Designing a minibinder against a DUF3509 domain-containing protein

The target, a DUF3509 domain-containing protein: MQHIIQVDNTLWALISRLQGKELQTPSRSARFRITTVDANRVVIETGSEDSQLALTRAAFQQTLDYLAGNNHFGQAQAVEISSNHTYEKAGPLCQAARYRAEGKPGRTNITYILPILEQCQAVGIRSTTPNSTWLLP

The starting binder: QLDGDPRAVDIESDGDDPFRFTAVYEGRRYRVRVDDDLEQDPPTLRYGDVRTTIESFSELDFAAAALILAVLAQ

Co-folded model of the target and the binder:
């Protein structure tokens, strides 16, 4: 078995097939819909006002890089998701997924990246508190 | 105000909604919306008719943008 740790064209094709689908956040308390997937990003809509958020291909790769680089292989090695609006108050996985060059971190995105990767069988998610994730075998 | 204390403003989550938060400044609460216009970077924070852009979601930049909104809303 081989871990999915690279956002190659095969994985991106799997992500692209999710366009139009509705997924749940890691706690399963909220839903979001994938509206557009192009070569460089996924756009989702969520919330009562249909707010939009772009998830860059780079953010997906940064997520997998963090999980692999910190040995989060399998559920016994899960990491807490620990999202927060404020970068410095977020857990390290959330920080890694939204890190941008020049120290200008983006908004929280891990909450939507992980369910997409789960659908592609790249990660597992623990939906009970504390929400956590790991790379699938 | 960008020269000051990034801790003059408290940022509170509004549930799990990534597009809203509450800024608390000088005992007043401001329900702020984050607008993500996909054709516009950086994002805009909005409170009523008052708006400002946010450079990043670091503690300093977030607090500075929220402070600007709170001051302009007075």

All structures and binding effects here are computed rather than measured.

Step 1. The S56->I/F62->L variant is predicted to bind far more weakly than the starting binder. Loop residue S56 lies against target K104 and P105, and helical F62 against target H85 and T86. The variant has no reliable pose, so the loss cannot be traced to either site.

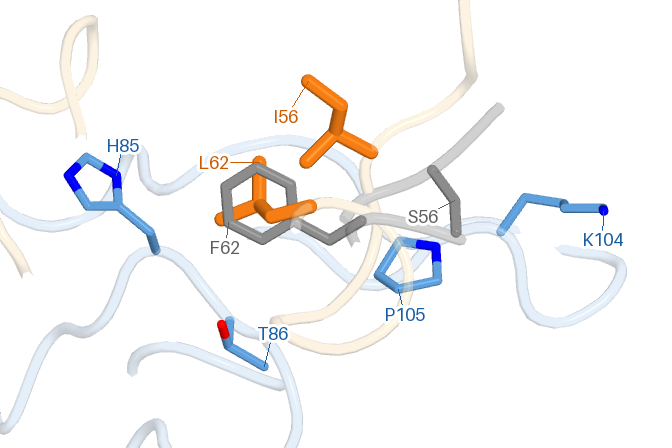
S56->I/F62->L overlaid on the earlier pose near target H85, T86, K104 and P105, with old side chains gray, new ones orange and target residues blue. Throughout, dashed lines are the polar contacts of just the one model drawn; the text goes by what most predictions agree on, which may be fewer bonds.

Step 2. Seemingly, F19->N/F21->R lowers the predicted affinity. The binder's F19 packs against target T46, S51, Q52, L53 and R107, and its F21 against target H85. Trading both rings for polar groups plausibly sacrifices this packing, although the new pose is too uncertain to tell.

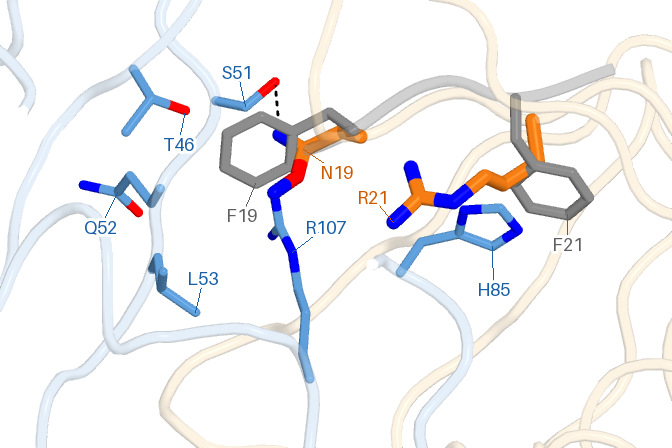
F19->N/F21->R with target T46, S51, Q52, L53, H85 and R107.

Step 3. The S58->G variant's modelled binding outperforms the starting binder's, making it the running best. Serine rests on target P105, whereas glycine only grazes Y87, E88 and P105. Binder P18 also gains contact with target R107. Glycine's flexibility may help the loop settle.

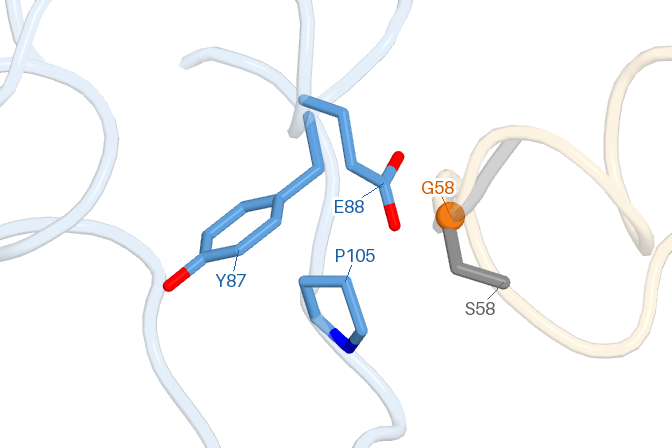
S58->G with target Y87, E88 and P105.

Step 4. With G15->P/F19->H, predicted binding is far weaker than that of the running best. P15 adds a backbone hydrogen bond to target T111. H19 exchanges much of the phenylalanine's packing for hydrogen bonds to target T46, R107 and the Q52 backbone, while binder P18 leaves target R107. The new bonds apparently do not compensate in this setting.

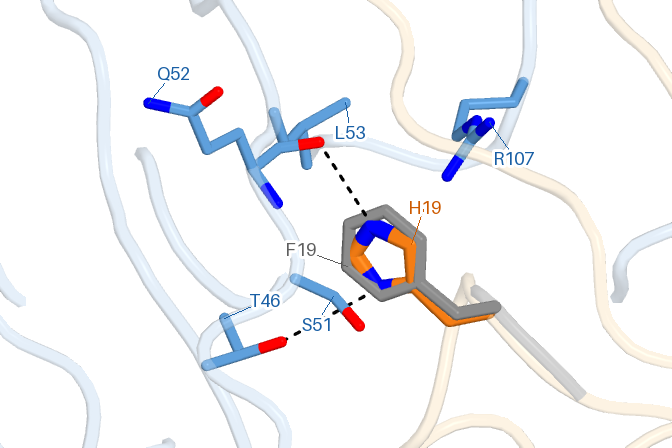
F19->H with target T46, S51, Q52, L53 and R107.

Step 5. The computed affinity of P43->A/F62->Y is lower than that of the running best. The binder's P43 only brushes target R107, but its F62 packs against target H85 and T86, and neither replacement keeps a steady contact. Tyrosine's hydroxyl may suit this patch poorly, though the changes are not separated.

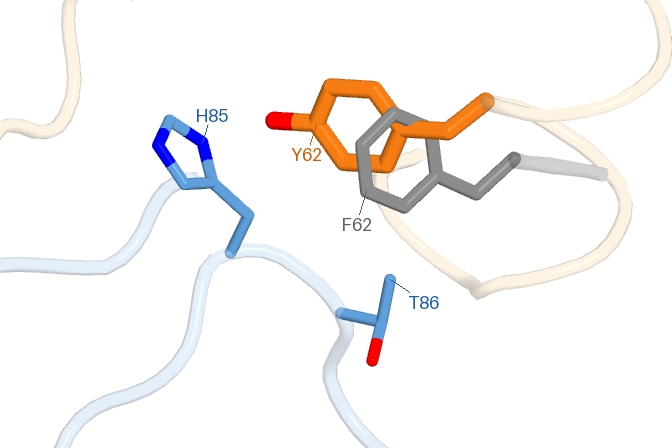
F62->Y with target H85 and T86.

Step 6. G15->P/P18->A/F19->H/V34->I outperforms the running best in predicted binding and replaces it. P15 again bonds to target T111, and H19 to target T46 and Q52. I34 packs against target R107, as valine did. Alanine, unlike proline, has a backbone NH, and A18 gains a backbone hydrogen bond to target Y112. Since only the changes at 18 and 34 distinguish this from step 4, one or both account for the reversal.

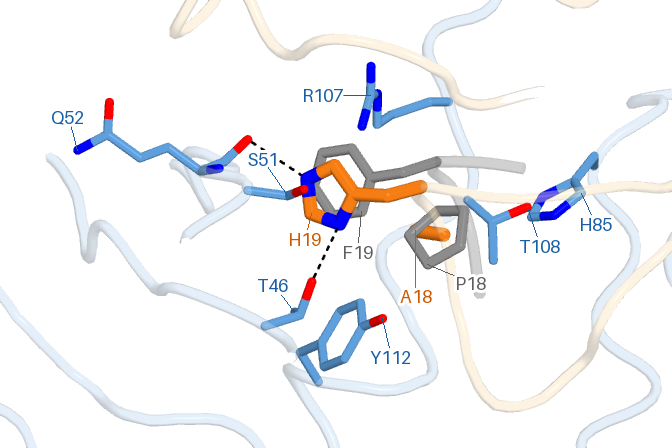
F19->H and P18->A with target T46, S51, Q52, H85, R107 and Y112.

Step 7. Against the running best, L38->E/F57->N is expected to bind far more weakly. Loop residue L38 covers target V43, Q52, L53 and A54, whereas glutamate makes only a salt bridge to target R41. N57 keeps the backbone pairing with target Y87 and still touches R107. Lost hydrophobic packing is a likely cause.

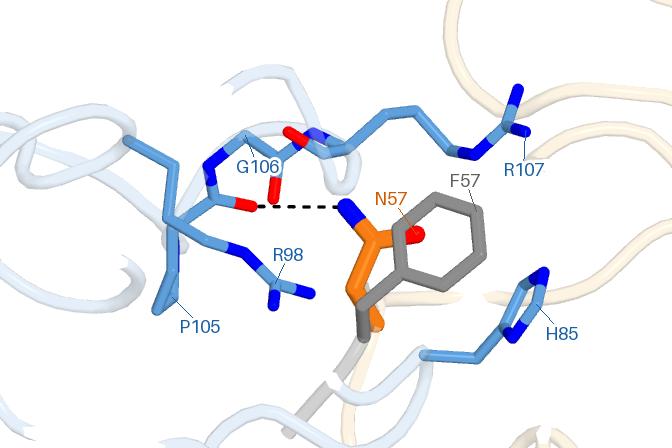
F57->N with target H85, R98, P105, G106 and R107.

Step 8. Seemingly, D35->I leaves the predicted affinity far below that of the running best. This strand aspartate scarcely meets target R107, and isoleucine makes no steady contact. Yet the pose shifts, and binder D17 and R20 lose their backbone hydrogen bonds to target H85, suggesting an indirect effect.

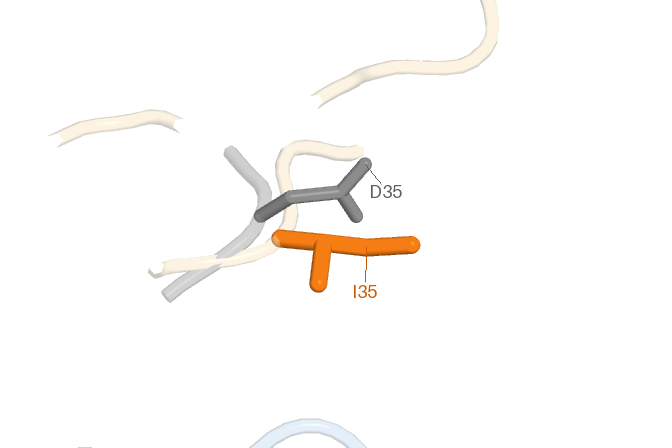
D35->I, with no target residue close enough to draw.

Step 9. The modelled binding of E55->D/A63->K surpasses that of the running best, and both changes are kept. The shorter D55 gives up a salt bridge to target K104, and helical K63, where alanine made no steady contact, approaches the like charge of target K89. These contacts do not explain the gain.

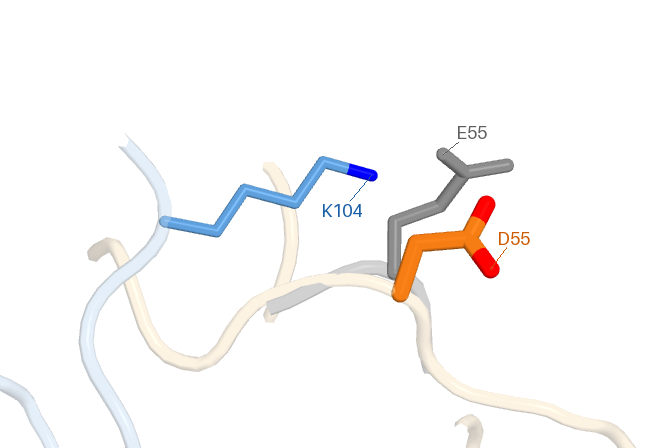
E55->D with target K104.

Step 10. The D36->N/L38->A variant is predicted to bind more weakly than the running best. Neutral N36 loses the aspartate's salt bridge to target R107, and A38 is too short to cover the target patch around V43 and L53. Either loss could be responsible.

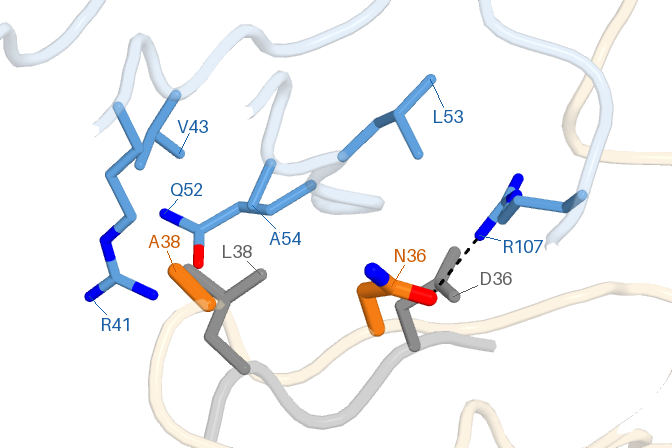
L38->A and D36->N with target R41, V43, Q52, L53, A54 and R107.

Step 11. For R33->H/L38->R/F57->K/G58->H, computed affinity falls below that of the running best. H33 keeps a hydrogen bond to target S51 but loses the salt bridge to E49, and R38 abandons the leucine's patch. K57 preserves the backbone pairing with target Y87, and H58 adds a hydrogen bond to target E88. The losses appear to outweigh that addition.

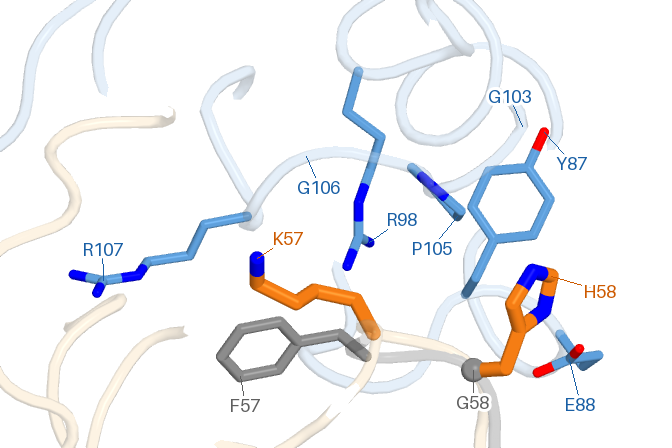
F57->K and G58->H with target Y87, E88, P105, G106 and R107.

Step 12. T22->V/L72->R outperforms the running best in modelled binding and is carried forward. Neither position steadily touches the target before or after, and binder R33 loses its salt bridge to target E49. Valine suits a strand and arginine an exposed helix, so the benefit may lie in the binder's own fold.

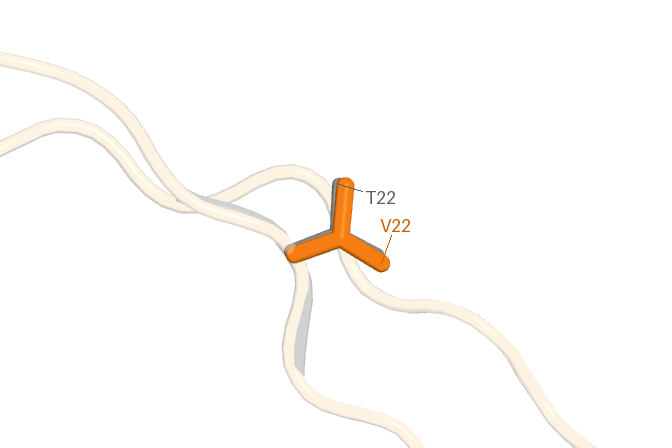
T22->V, with no target residue close enough to draw.

Step 13. I68->R/A70->L and the running best are predicted to bind about equally, so the changes are dropped. Both helix positions stay clear of the target. Binder R33 regains its salt bridge to target E49, with no evident benefit.

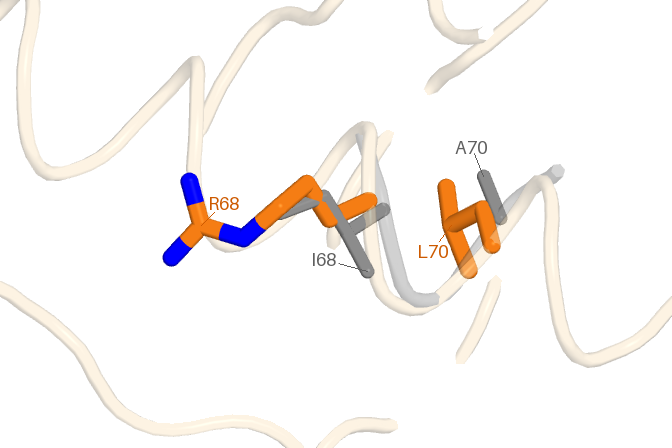
I68->R/A70->L, with no target residue close enough to draw.

Step 14. The expected affinity of L2->P/D61->E is lower than that of the running best. Binder position 2 makes no steady contact with either residue. On the helix, the longer E61 pairs with target K89 instead of K104, and binder E59 loses its hold on target T86 and E88.

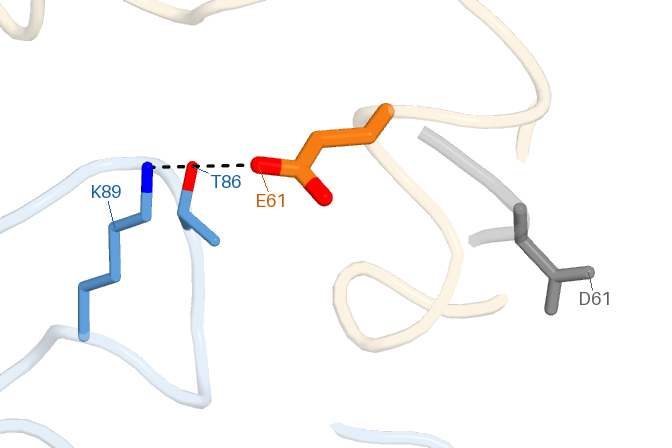
D61->E with target T86 and K89, the old binder overlaid on the new pose.

Step 15. D35->I/D61->E underperforms the running best in predicted binding. Binder position 35 stays off the target, while E61 again switches from target K104 to K89. Binder F57 loses its backbone pairing with target Y87, and binder F62 leaves target H85, suggesting a displaced helix.

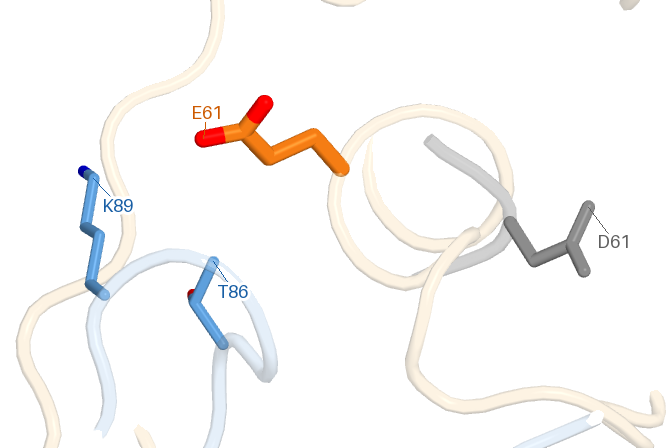
D61->E near target T86 and K89, with the old binder placed on the new pose.

Step 16. The S13->N/D14->L/P15->N/L38->E variant is computed to bind far more weakly than the running best. N13 keeps only part of serine's contacts with target N84 and H85, and L14 loses a glancing contact with H85. N15 forfeits the backbone bond to target T111, and E38 leaves the leucine's patch bare. Several anchors weaken together, so none can be singled out.

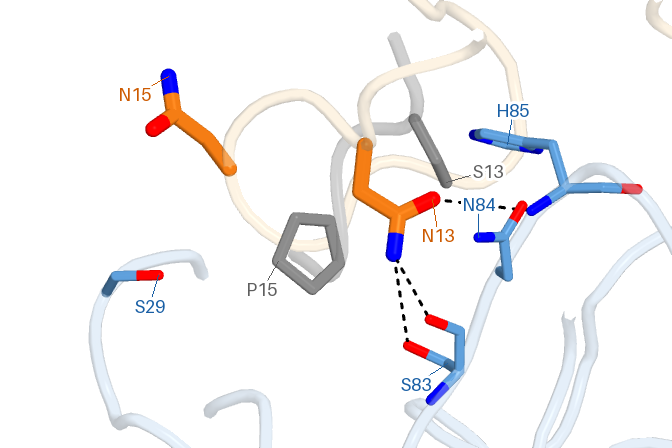
S13->N and P15->N with target S29, S83, N84 and H85.

Step 17. D61->E alone leaves the predicted affinity far below that of the running best. The salt bridge from this position to target K104 disappears, and E61 merely skims target T86 and K89. Binder D55 takes up K104, but binder E59 loses target T86 and E88. As the charge is unchanged, side-chain length probably matters, consistent with steps 14 and 15.

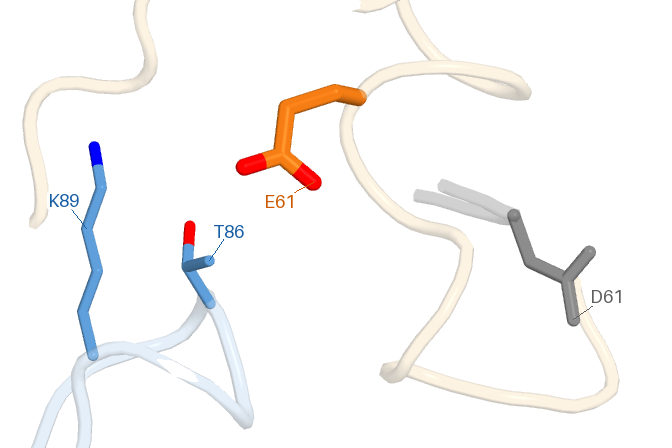
D61->E beside target T86 and K89, with the old binder superposed on the new pose.

Step 18. In modelled binding, D16->N/D17->E/E59->I/D61->K falls far short of the running best. The original residues hold target T25, S27 and S29 (D16), H85 (D17), T86 and E88 (E59), and K104 (D61). A lysine at 61 could repel target K104, but no dependable pose emerges to confirm this.

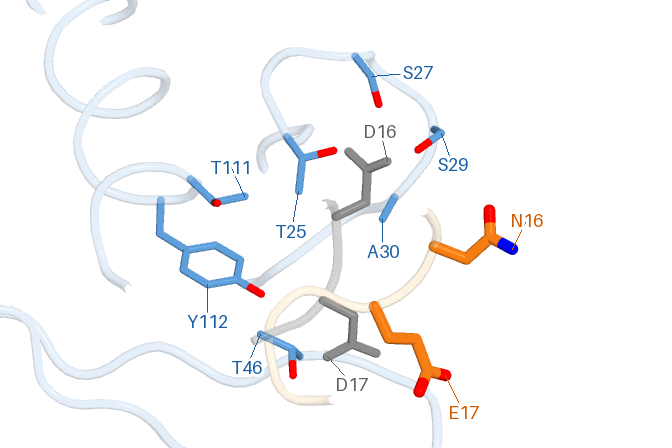
D16->N and D17->E overlaid on the earlier pose, with target T25, S27, S29, A30, T46, T111 and Y112.

The best design comes from step 12 and combines S58->G/G15->P/P18->A/F19->H/V34->I/E55->D/A63->K/T22->V/L72->R. Its interface is confidently modelled, and it is predicted to bind far better than the starting binder.

Its sequence: QLDGDPRAVDIESDPDDAHRFVAVYEGRRYRVRIDDDLEQDPPTLRYGDVRTTIDSFGELDFKAAALILAVRAQ

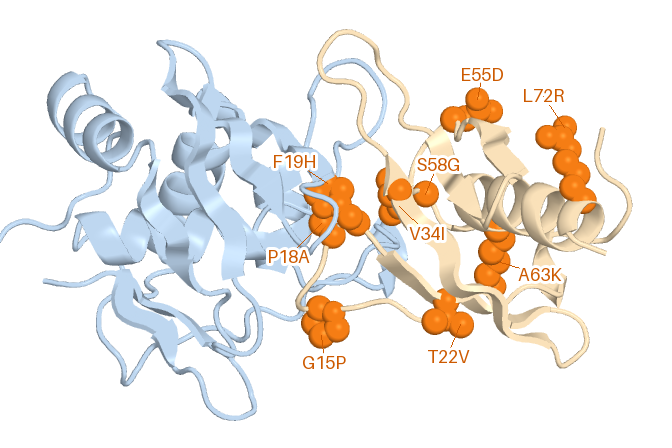
The final complex, with the target pale blue, the binder pale orange and side chains that differ from the start as orange spheres.

The predictions favor a binder that surrounds target H85, with hydrogen bonds from S13 and the backbones of D17 and R20, and phenylalanines at 21 and 62 packed against it. They favor leucine at 38 for the target's V43 and L53 patch, although this position is never changed alone. Aspartates at binder positions 36 and 61 pair with target R107 and K104, and D16 bonds to the hydroxyls of target T25, S27 and S29. Binder F57 and E59 anchor the backbone at target Y87 and E88, with glycine preferred to serine between them. Binder P15 and H19, which meet target T111 and T46, are favored only in the company of A18 and I34.

The predictions argue most directly against lengthening binder D61 or putting isoleucine at 35. Less directly, they discourage small or charged residues at 38 and the replacement of the binder's phenylalanines at 21, 57 and 62.